The target is the divalent-cation tolerance protein CutA from Magnetococcales: MAMILIWSTLPKEEMALQLGQQLVEEQLVACAHLLPAGRSVYRWQGALQQEVEWTLLLKTRESLYSQVERRLRELHPYEVPEIMATAVVQVWQGYLDWVQASAPEQSMENA

The starting design is a 63-residue minibinder: GLSEEVFFELVAQFLREYLRLAEAGGESEFSPKDQKLIAKYVIRRARAEYRRLEAQLQQQQQQ

A model of the two together, with the target as the first chain:
């Protein structure tokens, strides 16, 4: 079972912290790491935008991606939130063991 | 099932929690844009918790 990083971007620091804490408490992720504020540049409705945003980096097992995505979609304030995963191609076994213990596999949920 | 009053209590609870954390982080004034984002976030948290509690109650009633 592989480890993944899940990335999401939020408009307020406290939202990102609360969401990260909630995901850890629910054991959907082993770690929620909030990066310092950054600036996003993108086009929206035909206009160039610049926003201050916070990247939430989540570390978990691949099998939990769908549950993490569902929780983020449920809570995230944006209509089209950034939610994406990158594969961890190599990881020290001790850290992988810790991640898998901290975010154990869960039964498929109805919802 | 759960009453509407429970939902409104959850909204109030999550709003107070958010404002307390924001104040601790040094933020006490919010633009109209931020107010809308915070409200949407708080309501979504409350709705998610309401659904969770409702599902939990439904399981207990199936014993």
């Amino acid at each position: 079972m592989a480890m993944i990083l899940i990335w999401s971007t939020l408009p307020k620091e406290e939202m990102a912290l609360q969401l990260g804490q909630q995901l850890v408490e629910e054991q959907l992720v082993a770690c929620a790491h909030l990066l310092p504020a950054g600036r996003s540049v993108y086009r929206w409705q035909g206009a160039l935008q610049q926003e201050v945003e916070w990247t939430l980096l989540l570390k978990t097992r691949e099998s939990l991606y769908s549950q993490v995505e569902r929780r983020l979609r449920e809570l995230h304030p944006y209509e089209v939130p950034e939610i994406m995963a990158t594969a961890v191609v190599q990881v020290w076994q001790g850290y992988l063991d810790w991640v898998q213990a901290s975010a154990p596999e869960q039964s498929m949920e109805n919802a | 099932g759960l009453s509407e009053e429970v939902f409104f209590e959850l909204v109030a609870q999550f709003l107070r929690e958010y404002l307390r954390l924001a104040e601790a982080g040094g933020e006490s004034e919010f633009s109209p844009k931020d107010q809308k984002l915070i409200a949407k976030y708080v309501i979504r948290r409350a709705r998610a918790e309401y659904r969770r509690l409702e599902a939990q109650l439904q399981q207990q009633q199936q014993q």

The site combines helical surface, including target Glu14, Met15, Gln18 and Leu75, with loops bearing target Pro11, Lys12, Pro77 and Tyr78. The binder faces it with two helices and their connecting loop. All structures and outcomes here come from prediction, and none from experiment. Residues belong to the binder unless marked as the target's.

The first mutant has threonine in place of Tyr18, lysine in place of Ala22 and arginine in place of Lys40. Predicted affinity falls sharply. Originally, Tyr18 and Ala22 in the first helix face target Glu14, with Tyr18 also covering target Met15, while Lys40 in the second rests on target Pro77. The mutant cannot be placed reliably, and no single substitution can be blamed.

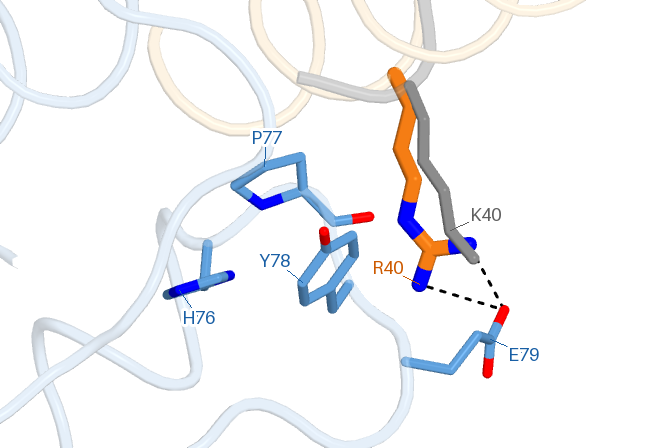
Arginine (orange) in place of Lys40 (gray), with target residues His76 to Glu79 in blue. In every panel, a dashed line is a polar contact in that particular model; the text counts only contacts that most of the models share.

Glycine in place of Leu21, in the first helix, is expected to help, and this mutant becomes the current lead. Leucine lies against target Gln18, whereas glycine only grazes target Glu14. Elsewhere, Arg44 gains contact with target Pro77, so removing the leucine may let the binder settle differently.

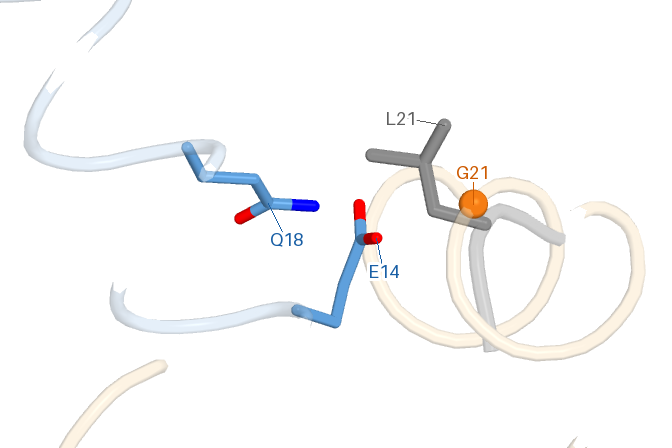
Glycine in place of Leu21, with target Glu14 and Gln18.

With tryptophan in place of Leu37, the modelled interface deteriorates severely. This second-helix leucine nestles against target Pro11, Pro77 and Tyr78, and the mutant has no dependable bound arrangement. The fused rings are probably too bulky for this nonpolar patch.

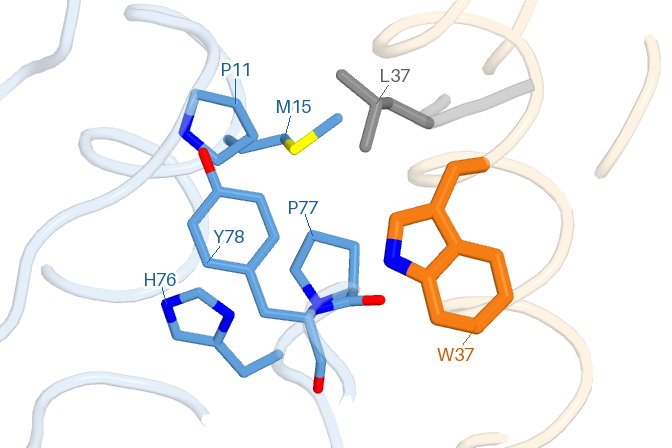
Tryptophan in place of Leu37, overlaid on the earlier pose with target Pro11, Pro77 and Tyr78.

Asparagine in place of Arg44 raises predicted affinity and is kept. From the second helix, arginine stretches across target Leu75, His76 and Pro77, hydrogen bonding to the histidine's backbone. Asparagine bonds to the backbones of both target Leu75 and His76, suggesting that a short amide suits this helix end. Glu17 and Tyr18 also gain contacts with target Gln18, while Ala48 draws away from target Glu74.

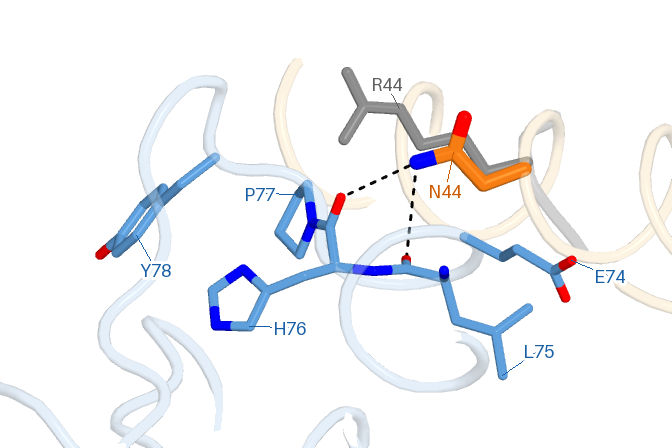
Asparagine in place of Arg44, with target residues Glu74 to Tyr78.

Aspartate in place of Glu17 is predicted to be very damaging. In the current lead, this first-helix residue has a backbone hydrogen bond with target Gln18; the mutant yields no trustworthy complex. That contact does not explain why shortening the side chain costs so much.

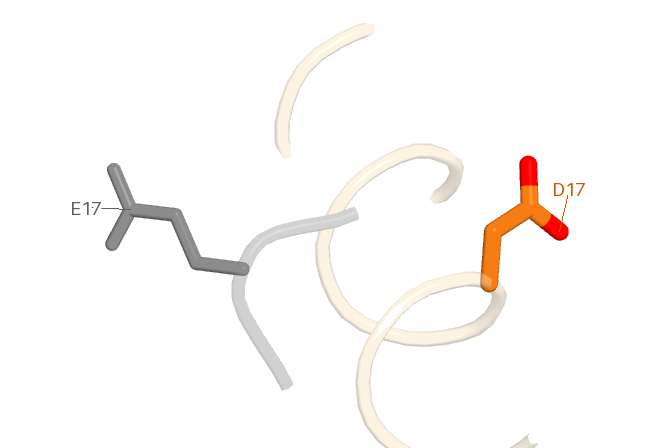
Aspartate in place of Glu17, overlaid on the earlier pose, with no target residue near enough to draw.

The mutant with tryptophan in place of Tyr18 is far inferior by the score. Tyrosine sits against target Glu14, Met15 and Gln18, but tryptophan merely brushes them, and Ala22 loses contact with target Glu14. The larger ring apparently cannot seat itself in the same way.

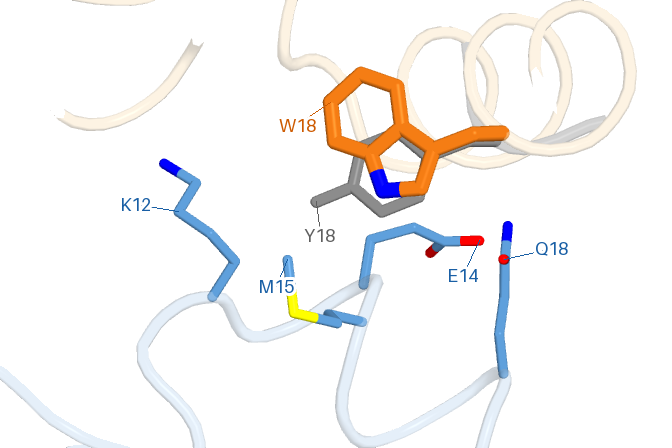
Tryptophan in place of Tyr18, with target Glu14, Met15 and Gln18.

Glutamine in place of Lys40, leucine in place of Tyr41 and alanine in place of Arg45 are together expected to hurt greatly. In the current lead, these second-helix residues touch target Pro77, Met15 and Leu75 respectively, and both Tyr41 and Arg45 hydrogen bond to target Gln18. The mutant finds no convincing position, perhaps because too much is stripped away at once.

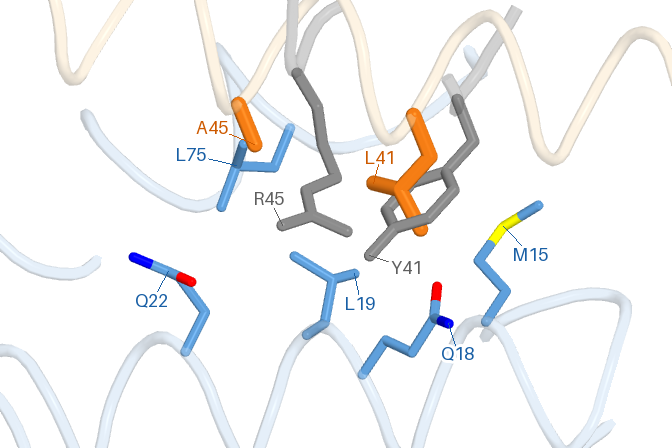
Leucine in place of Tyr41 and alanine in place of Arg45, with target Met15, Gln18, Gln22 and Leu75.

Another mutant combines glutamate in place of Lys33, phenylalanine in place of Tyr41 and isoleucine in place of Ala48, all in the second helix. The modelled interface improves, and all three are carried forward. Position 33 gives up its salt bridge to target Glu51. Phenylalanine forfeits the hydrogen bond to target Gln18 but extends its packing to target Leu19 and Leu75. Isoleucine lies against target Arg71, Glu74 and Leu75, which alanine scarcely reaches, and Arg45 gains a hydrogen bond to target Gln22. Better nonpolar packing plausibly outweighs the lost polar contacts, though this mutant alone cannot apportion the credit.

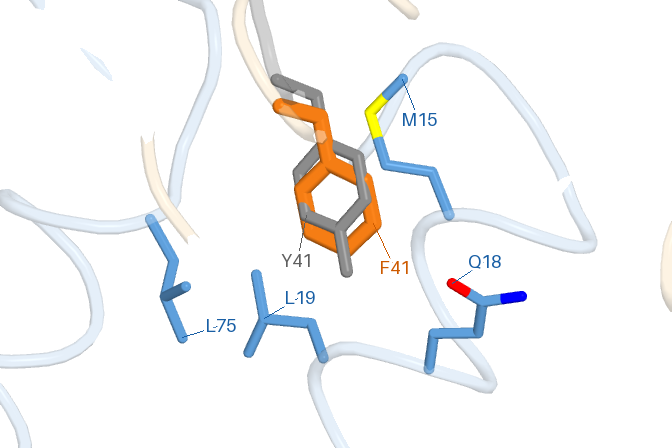
Phenylalanine in place of Tyr41, with target Met15, Gln18, Leu19 and Leu75.

With asparagine in place of Asp34, predicted affinity falls. Both side chains reach from the second helix to target Lys12, but only aspartate forms a salt bridge. Since the two are nearly the same shape, the charge is probably what counts.

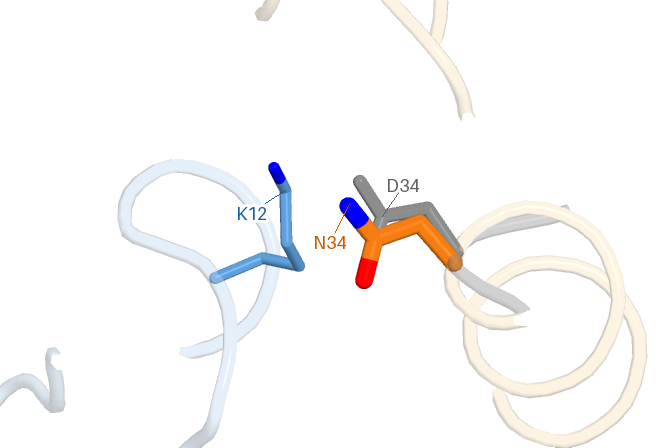
Asparagine in place of Asp34, with target Lys12.

Tyrosine in place of Phe30, in the binder's loop, is predicted to be advantageous and joins the current lead. Phenylalanine makes no consistent contact, whereas tyrosine leans on target Lys12. Nearby, Glu27 exchanges its salt bridge with that lysine for packing against it and hydrogen bonds to the backbone of target Glu13 and Glu14. A better seated loop may explain the gain, despite a lost contact between Arg52 and target Glu26.

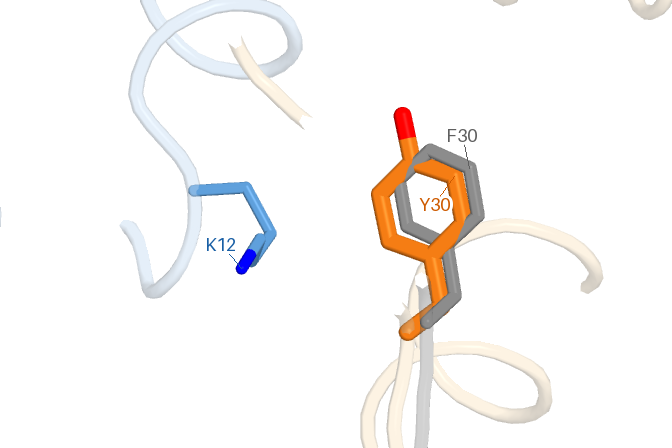
Tyrosine in place of Phe30, with target Lys12.

Tyrosine in place of Phe41, a reversion, is inferior by the score. The hydroxyl restores the hydrogen bond to target Gln18, but the ring leaves target Leu19, Arg45 loses its bond to target Gln22, and Ile48 parts from target Arg71. This comparison isolates position 41 and suggests that nonpolar fit is worth more there than a hydrogen bond.

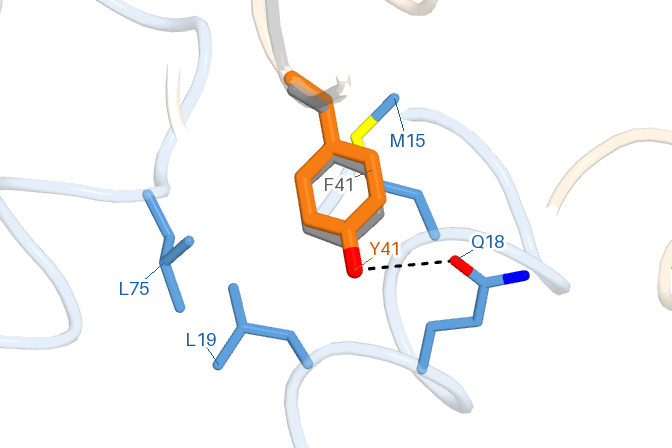
Tyrosine in place of Phe41, with target Met15, Gln18, Leu19 and Leu75.

Valine in place of Arg45 lowers predicted affinity steeply. Arginine hydrogen bonds to target Gln18 and Gln22 while lying against target Leu75. Valine has neither the reach nor the hydrogen bond donors, which likely explains why no reliable complex emerges.

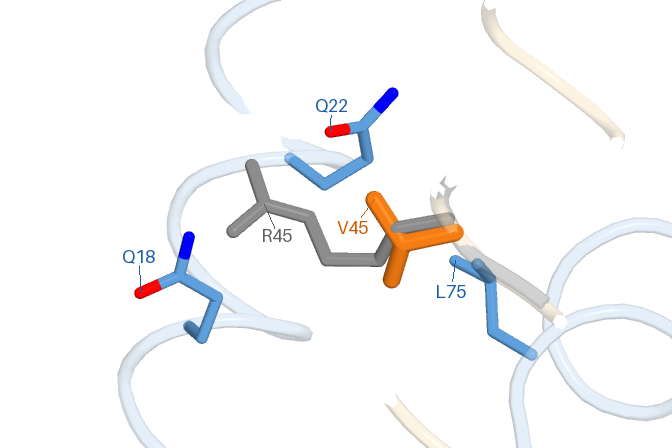
Valine in place of Arg45, with target Gln18, Gln22 and Leu75.

Lysine in place of Gly21 is predicted to be tolerated, with no clear gain, so glycine stays. Lysine reaches target Glu14, but Glu17 loses its bond with target Gln18 and Ile48 its contact with target Arg71. Since a long side chain is accepted, glycine's earlier advantage seems to reflect the removal of leucine more than a need for smallness.

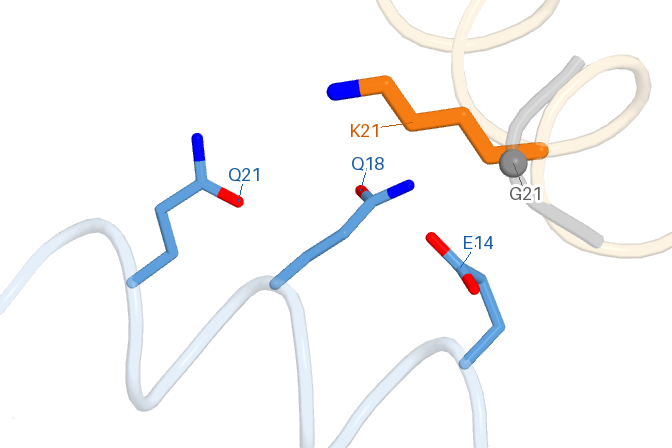
Lysine in place of Gly21, with target Glu14, Gln18 and Gln21.

Tyrosine in place of Leu37 leaves predicted affinity about level, and leucine is retained. Both touch target Pro11, Pro77 and Tyr78. The patch thus appears to accept a single aromatic ring, pointing to size or shape as the trouble with tryptophan.

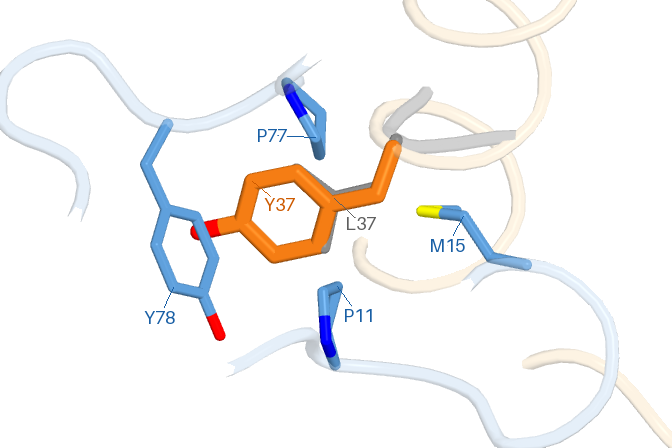
Tyrosine in place of Leu37, with target Pro11, Pro77 and Tyr78.

Arginine in place of Ala22 is expected to hurt. Alanine fits against target Glu14, while arginine hardly meets it despite their opposite charges, and Tyr30 loses contact with target Lys12. The long side chain may disturb the neighbouring loop.

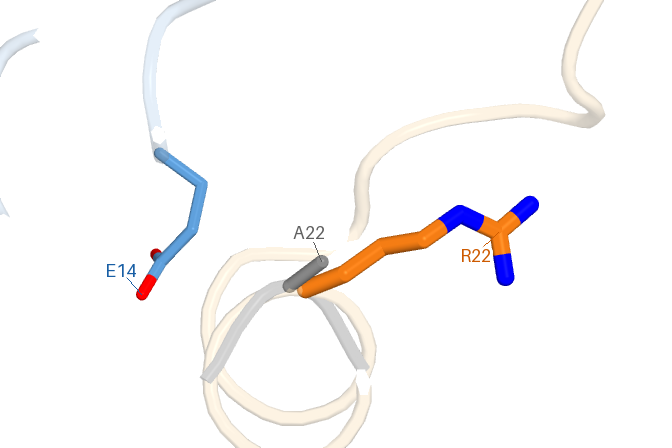
Arginine in place of Ala22, with target Glu14.

With leucine in place of Tyr18, the modelled interface deteriorates greatly. Leucine retains contact with target Gln18 but misses target Glu14 and Met15, and both Glu27 and Tyr30 cease to pack against target Lys12. Hydrophobicity alone seems a poor replacement for the broad, flat ring.

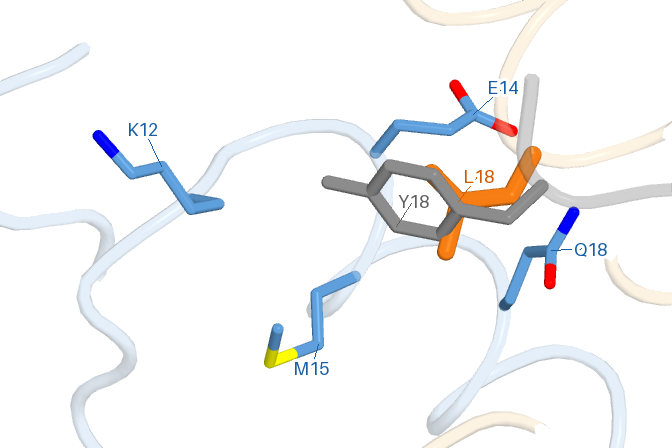
Leucine in place of Tyr18, with target Lys12, Glu14, Met15 and Gln18.

Serine in place of Tyr18 is predicted to be highly damaging. The binder no longer adopts a credible position on the target. Serine offers a hydroxyl, but is presumably much too short to span target Glu14, Met15 and Gln18 as tyrosine does.

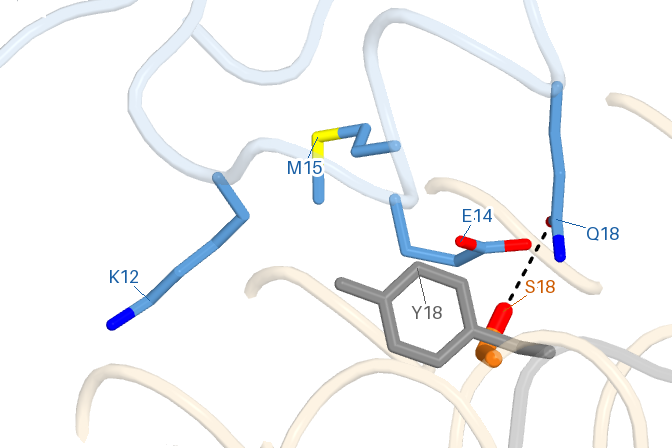
Serine in place of Tyr18, with target Lys12, Glu14, Met15 and Gln18.

The best design overall, far superior to the start by the score, carries the new residues Gly21, Tyr30, Glu33, Phe41, Asn44 and Ile48: GLSEEVFFELVAQFLREYLRGAEAGGESEYSPEDQKLIAKFVINRARIEYRRLEAQLQQQQQQ

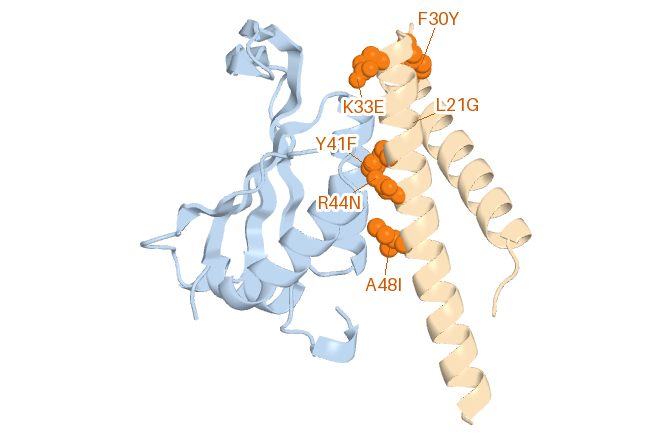
The final complex, with the target pale blue, the binder pale orange and the substituted side chains as orange spheres.

For this target, the predictions favor two aromatic rings over target Met15 and Gln18: tyrosine at binder position 18, and phenylalanine at 41, which also reaches target Leu19 and Leu75. Around them, they favor arginine at 45 to bridge target Gln18 and Gln22, a short amide at 44 to bond with the backbone near target Leu75, and a negative charge at 34 with tyrosine at 30 to engage target Lys12. Leucine or tyrosine at 37 suits the target's proline patch. Isoleucine at 48 adds packing, although its benefit is not tested alone.

The predictions disfavor tryptophan at 18 or 37, leucine or serine at 18, leucine at 21, arginine at 22 and valine at 45. Even conservative substitutions call for care, since shortening Glu17, neutralizing Asp34 and adding a hydroxyl to Phe41 are each expected to weaken binding.